The target was an ester cyclase from Streptosporangiaceae, possibly a single domain of the protein, and the binder was a 118-residue nanobody, numbered sequentially along its chain.

Target sequence: MTREEHNMEVVQRFMDEVQNARGYDKVTEFCRPDQVLDHPELGGPVRGLAILEEKINDMVRAFPDMHFATEEMIAEGDQVAVRFTLTGTQTGWLGPVKPSGKPIVQSGMAVYDMKDGKIQEVRIREDLLQMLDQLGAIPDNPRLLYWMNKTGILKLLQAIGKVPK

Starting nanobody: QVKLEESGGGLVQAGGSLRLSCAASGSTDDIYSMGWFRQAPGKEREFVADIRFEDDPIYYADSVKGRFTIYRDNYKNTVYLQMNSLKPEDTAVYYCNARILGSIGRYWGQGTQVTVSS

Predicted structure:
Amino acid sequence: MTREEHNMEVVQRFMDEVQNARGYDKVTEFCRPDQVLDHPELGGPVRGLAILEEKINDMVRAFPDMHFATEEMIAEGDQVAVRFTLTGTQTGWLGPVKPSGKPIVQSGMAVYDMKDGKIQEVRIREDLLQMLDQLGAIPDNPRLLYWMNKTGILKLLQAIGKVPK
Amino acid sequence: QVKLEESGGGLVQAGGSLRLSCAASGSTDDIYSMGWFRQAPGKEREFVADIRFEDDPIYYADSVKGRFTIYRDNYKNTVYLQMNSLKPEDTAVYYCNARILGSIGRYWGQGTQVTVSS
Repeated sequence: MTREEHNMEVVQRFMDEVQNARGYDKVTEFCRPDQVLDHPELGGPVRGLAILEEKINDMVRAFPDMHFATEEMIAEGDQVAVRFTLTGTQTGWLGPVKPSGKPIVQSGMAVYDMKDGKIQEVRIREDLLQMLDQLGAIPDNPRLLYWMNKTGILKLLQAIGKVPK
Repeated sequence: QVKLEESGGGLVQAGGSLRLSCAASGSTDDIYSMGWFRQAPGKEREFVADIRFEDDPIYYADSVKGRFTIYRDNYKNTVYLQMNSLKPEDTAVYYCNARILGSIGRYWGQGTQVTVSS
């Protein structure tokens, strides 16, 4: 088994056993304790495994049936890249967004930096605006959006993160 | 716009205690969580603690569990970080953050320096 094949197996097992099977007690089997997570919601890289648990728990609360499907996985050296599809049905609160009962299908990508056969850093990118749109959390009335933009309300909402730019 | 103002940092001896405060002002109605990160020179920011405004789990970094306590004052939109048994390794700039409905990211304060001398 090549180093790349082993690294891909570790990442796939992390997705299956920790993320999909909710095996959070196994996280240190796959991840280094000083792992860095780089997710756009954080505004930059953040060290430590607790932030990973926070984000997973937020998503599982909102989408108890969430599932990551691996669409593509490639490795070179100590890096593994994954394109995934996240599915789920919003039956719980997603932060202050009340349950909608609506499904999501969200594409994303992650690059895993490996060290000694464990995940050392994850850089993840996903389309949060597409997910919020699927959940009906973004205004889609063109007359309302036009009026809000014309009066400056839309720019205010964009500045505080309530609507997309 | 939300503004976050941290206070309570300073110099303290190892084994001592500090309490950080973060007051939110401006458009605070849609804040649903507040928390603390820290950054030592030359390192990435580190998650410290987070509290949801619903009765959801409070999260702590392993390095601070049992020593730090996060709590909030619902009437003031203020979050506190009680830091006990401080170690030199806790020396960092501590940043308050808030999450708001519909935001992709987090709002950040300017930071408050905590220095723990041995």

The target's site combined charged helical residues (Glu41, Glu54, Asp58 and Arg61) with a loop at Pro45–Arg47 and a largely nonpolar stretch from Trp93 to Val97. All structures and binding effects here were model predictions, and experiments might show otherwise. Each candidate was compared with the baseline, the best design up to that point.

## Candidate 1: D56W

Swapping D56W in CDR2 left predicted binding essentially unchanged. Asp56 had formed a salt bridge with the target's Arg61, whereas tryptophan lay against Asp58, Arg61 and Trp93. Broader packing may have offset the lost charge pair. The starting design remained the baseline.

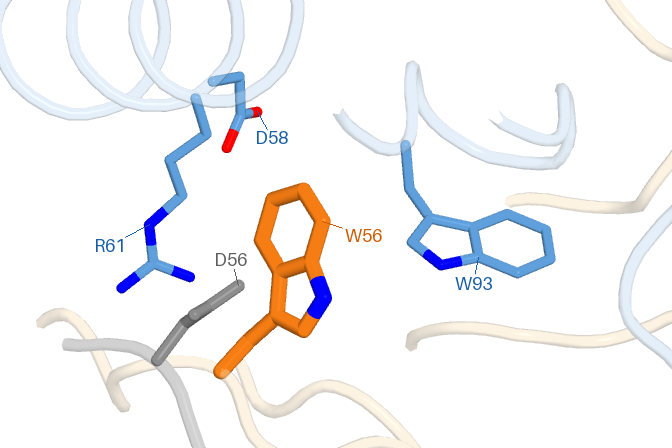
D56W near target Asp58, Arg61 and Trp93, with the old side chain gray, the new one orange and target residues blue. These views use one predicted model apiece and draw its polar contacts as dashes; some don't hold up in repeat predictions, and the text doesn't count them.

## Candidate 2: E54M

With E54M in CDR2, the design ranked higher. The binder's Glu54 had no consistent partner, but methionine reached the target's Trp93 as the pose shifted. A flexible, nonpolar side chain probably suited that aromatic ring better than a carboxylate did. This became the baseline.

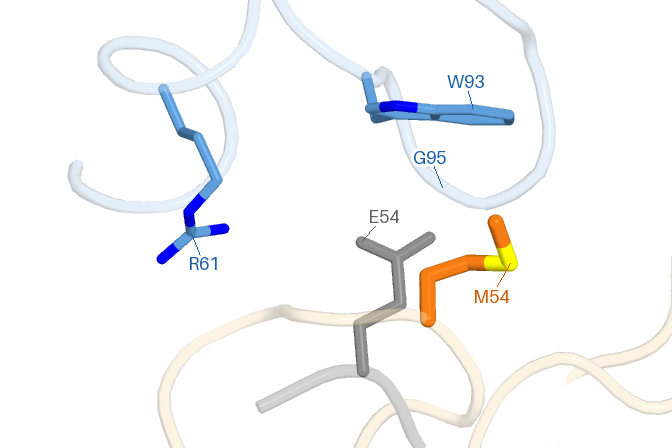
E54M with target Arg61, Trp93 and Gly95.

## Candidate 3: Y32L

The CDR1 swap Y32L brought a large predicted loss. Tyr32 had rested on the target's Gly95 and Pro96, and with leucine the complex could not be modelled reliably. A flat ring likely fitted this stretch of backbone and proline better than a shorter, branched chain.

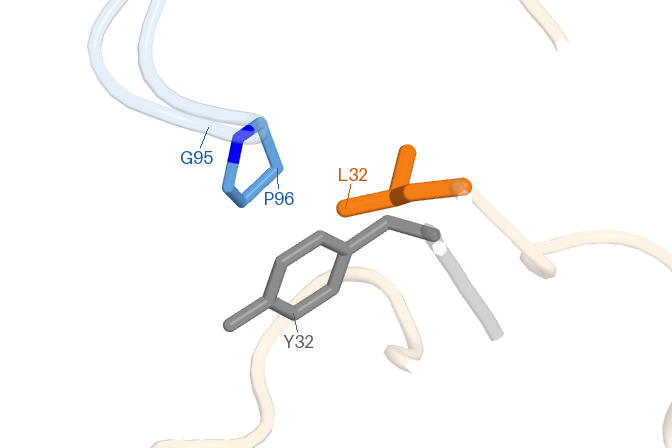
Y32L beside target Gly95 and Pro96.

## Candidate 4: Y32E and D56G

Pairing Y32E in CDR1 with D56G in CDR2 reduced predicted binding. In a shifted pose, Glu32 gave up the tyrosine's packing and sat near the target's Asp58, a like charge, while Gly56 lost the salt bridge to Arg61. Either swap could have been responsible.

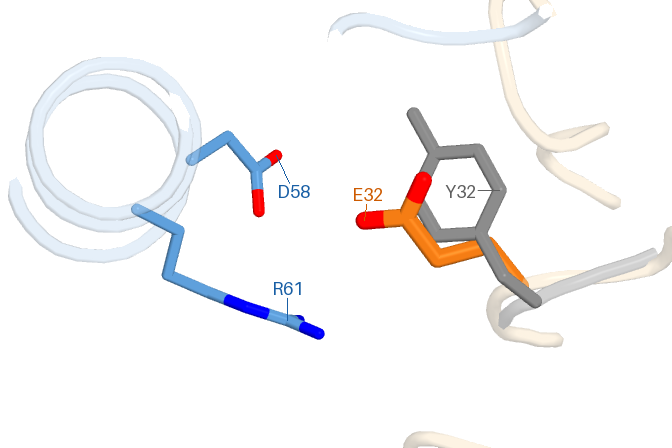
Y32E near target Asp58 and Arg61, with the old binder laid onto the new pose.

## Candidate 5: R52F and R106K

Together, R52F in CDR2 and R106K in CDR3 were computed to be strongly unfavorable, leaving no dependable pose. Arg52 had paired with the target's Glu54 and Asp58, while Arg106 had bridged to Glu41 and packed against Glu41 and Leu42. Phenylalanine removed a charge and lysine shortened the reach of another, but their effects could not be separated.

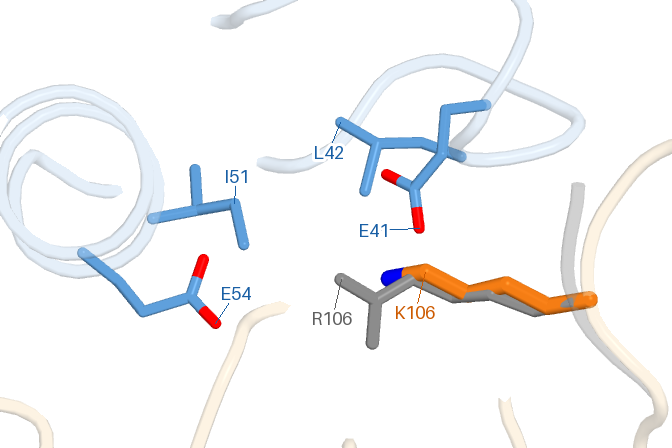
R106K laid onto the earlier pose, with target Glu41, Leu42, Ile51 and Glu54.

## Candidate 6: R99K

The candidate carrying R99K in CDR3 ranked lower. Arg99 had formed salt bridges with the target's Glu41 and Glu54, whereas lysine only grazed Glu41 and Asp58. Positive charge alone was apparently insufficient, perhaps because arginine's longer, forked end can span two carboxylates.

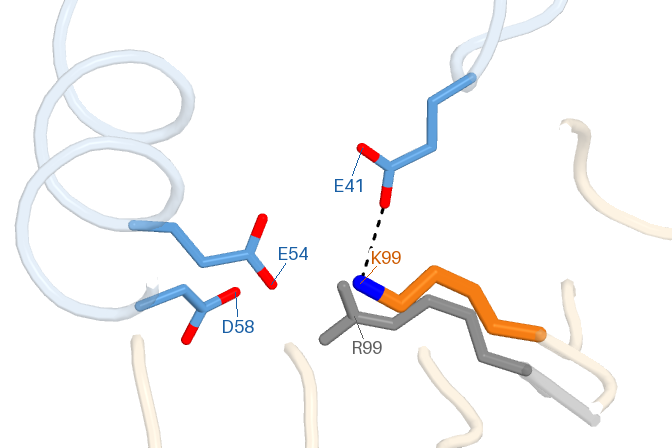
R99K among target Glu41, Glu54 and Asp58.

## Candidate 7: R106F

Predicted binding fell sharply with R106F in CDR3, and no credible pose emerged. Phenylalanine might have packed on the target's Leu42, but could not replace the salt bridge to Glu41. This single swap suggested that the position needed more than bulk.

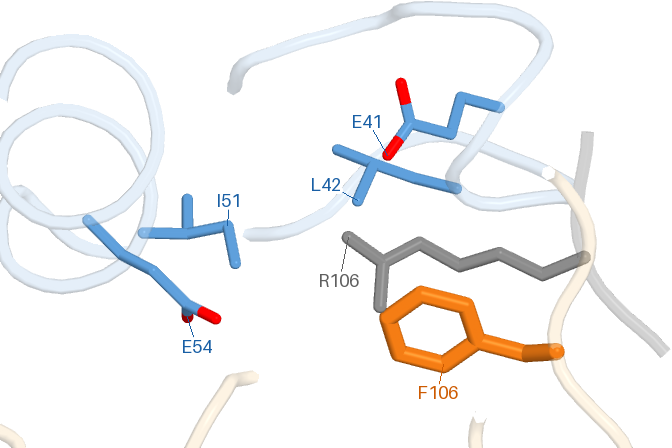
R106F with target Glu41, Leu42, Ile51 and Glu54.

## Candidate 8: R99N and R106Y

Combining R99N and R106Y in CDR3 produced a large predicted loss, with the binder's placement left uncertain. Both arginines had paired with the target's Glu41, and Arg99 also with Glu54. Neutral replacements presumably left this acidic patch poorly compensated, although neither was tried alone.

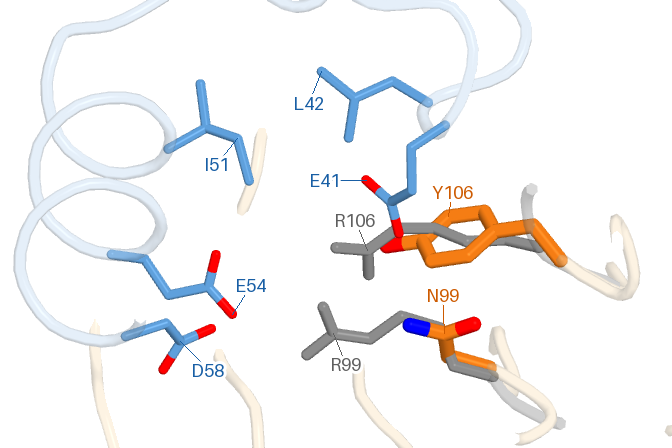
R99N and R106Y laid onto the earlier pose, near target Glu41, Glu54 and Asp58.

## Candidate 9: S27K

S27K in CDR1 ranked far lower. Ser27 had made no lasting contact with the target, and the lysine variant gave no reliable pose, so the contacts offered no explanation. The E54M design was still the baseline.

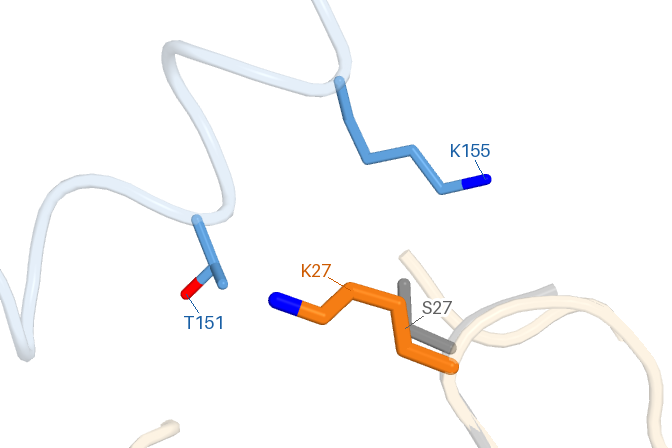
S27K laid onto the earlier pose, with target Thr151 and Lys155.

## Candidate 10: P57Y and I104Y

Introducing P57Y in CDR2 and I104Y in CDR3 improved predicted binding. Pro57 had only brushed the target's Arg61, whereas Tyr57 packed against it and hydrogen-bonded to the target's Asn57. Position 104 exchanged contact with Leu128 for Pro40 and Glu41, and the binder's Asp55 took over the Arg61 salt bridge from Asp56. Either tyrosine's broad ring could have helped, and both entered the baseline.

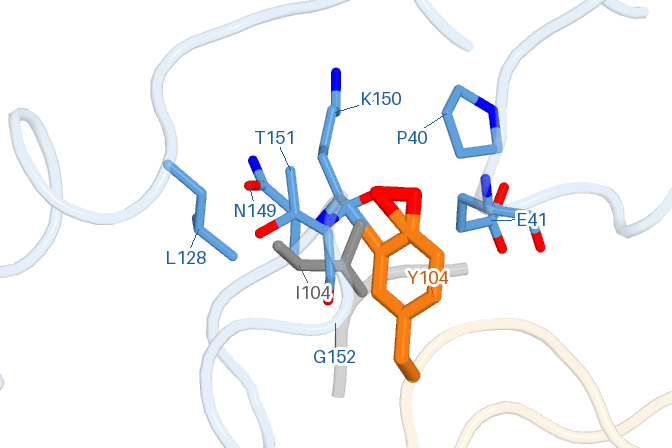
I104Y with target Pro40, Glu41 and Leu128.

## Candidate 11: D29F

D29F in CDR1 yielded a predicted gain and was carried forward. Neither side chain contacted the target consistently, so the effect was probably indirect. As the pose shifted, the binder's Tyr32 gained hydrogen bonds to the target's Arg61 and the Gly95 backbone, while the binder's Arg52 and Asp55 lost their salt bridges.

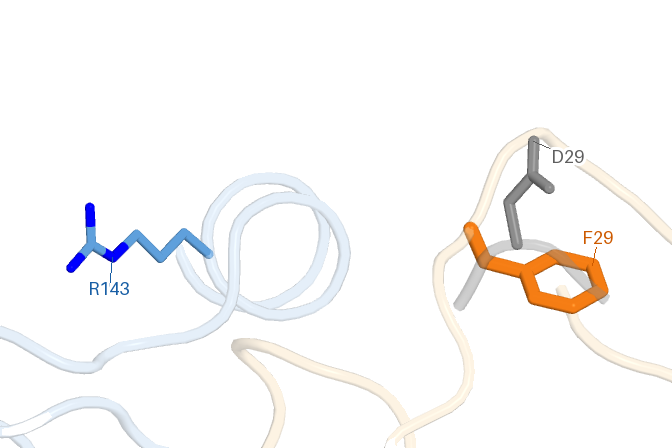
D29F with target Arg143.

## Candidate 12: G105P

The CDR3 swap G105P was computed to be highly unfavorable. Neither residue had a steady target partner, but the pose moved, separating the binder's Phe47 from target Ala50 and Met54 from Trp93, and breaking Tyr32's hydrogen bond to Gly95. Proline may have prevented a loop conformation that glycine allowed.

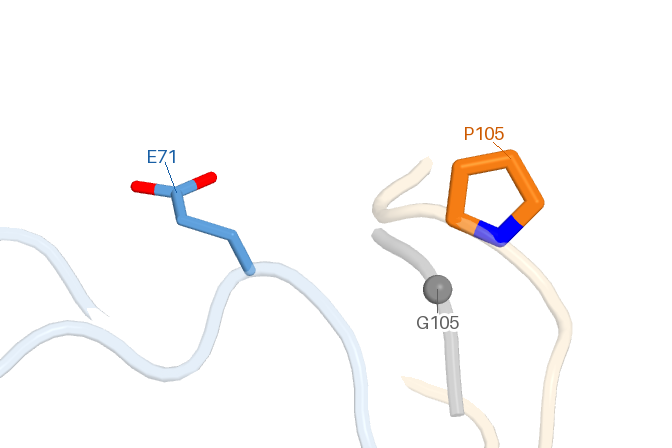
G105P with target Glu71, the old binder laid onto the new pose.

## Candidate 13: F53L

Predicted binding was reduced by F53L in CDR2. Neither side chain engaged the target steadily, yet the pose shifted and Tyr32 lost both hydrogen bonds, while Arg52 regained its bridge to target Asp58. Phe53 may have supported the binder's own loops, though the contacts did not establish this.

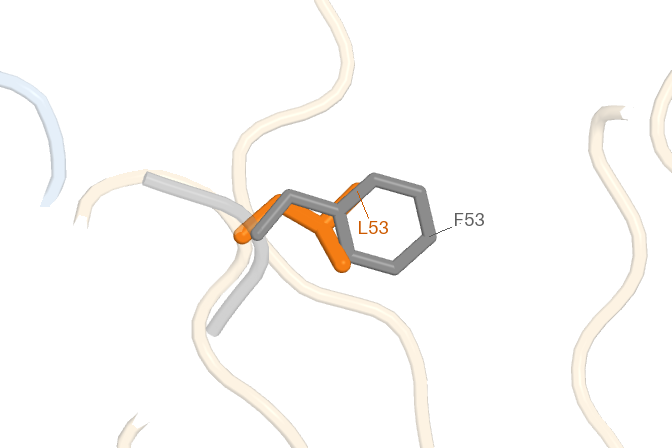
F53L, with the old binder laid onto the new pose and no target residue close enough to draw.

## Candidate 14: I100S

With I100S in CDR3, the design ranked about level, and the baseline stood. Serine lost isoleucine's marginal contact with the target's Pro96. In the shifted pose, Tyr32 again lost its hydrogen bonds, but Arg52 and Asp55 recovered salt bridges to target Asp58 and Arg61, respectively. These polar contacts seemed partly interchangeable.

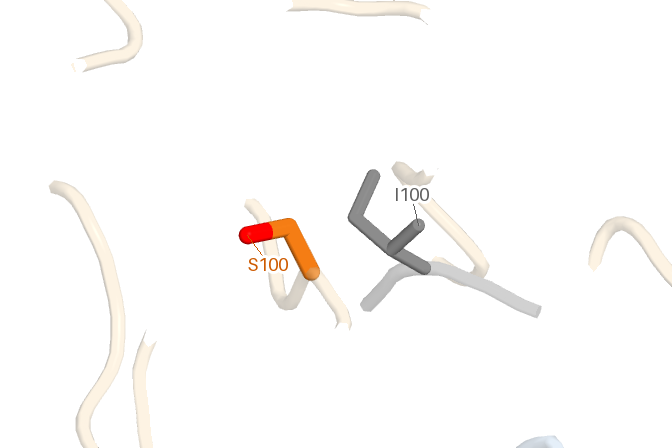
I100S, with no target residue close enough to draw.

## Candidate 15: R52Y and R99K

R52Y in CDR2 plus R99K in CDR3 greatly reduced predicted binding. Arg52 had sat near the target's like-charged Arg61, whereas in the shifted pose Tyr52 hydrogen-bonded to Asp58 and packed on Gly95. Lys99 lost arginine's bridges to Glu54 and Asp58 and its packing on Pro96, ending near the target's Lys55. R99K had been unfavorable alone on an earlier baseline, so it probably contributed.

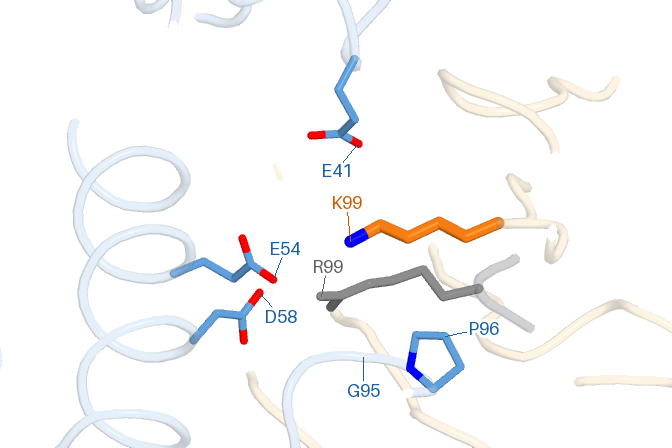
R99K with target Glu41, Glu54, Asp58, Gly95 and Pro96.

## The final design

Candidate 11 was the best overall. Carrying D29F, E54M, P57Y and I104Y, it ranked far higher than the start and had a confidently modelled interface.

Final nanobody: QVKLEESGGGLVQAGGSLRLSCAASGSTFDIYSMGWFRQAPGKEREFVADIRFMDDYIYYADSVKGRFTIYRDNYKNTVYLQMNSLKPEDTAVYYCNARILGSYGRYWGQGTQVTVSS

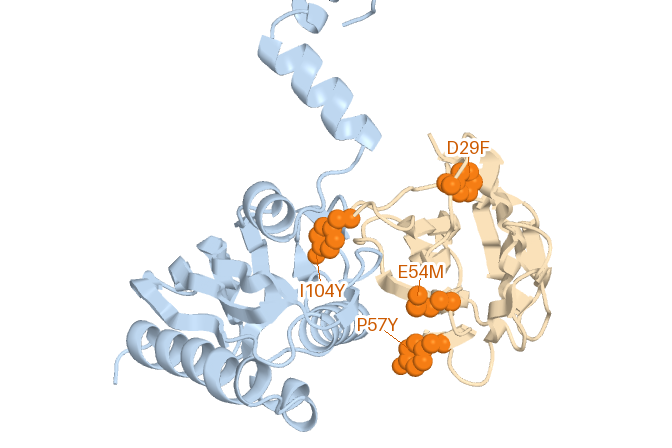
The final complex, with the target pale blue, the binder pale orange and the changed side chains as orange spheres.

The predictions favored arginine at binder positions 99 and 106, facing the target's acidic Glu41, Glu54 and Asp58. Around that core they favored tyrosine at 32 against Gly95 and Pro96, and methionine at 54 against Trp93. Tyr104 finished against Glu41, Leu94, Val97, Met131 and Leu132, although it was only introduced together with Tyr57. The framework, never varied, contributed Phe37 and Phe47 against Val46, Ala50 and Ile51, and a backbone hydrogen bond from Arg45 to the target's Arg47.

Away from direct contact, the predictions preferred phenylalanine at binder positions 29 and 53, while 56 and 100 each tolerated a swap. They argued against lysine at 27, proline at 105, giving up the ring at 32, and replacing either CDR3 arginine, even with lysine at 99.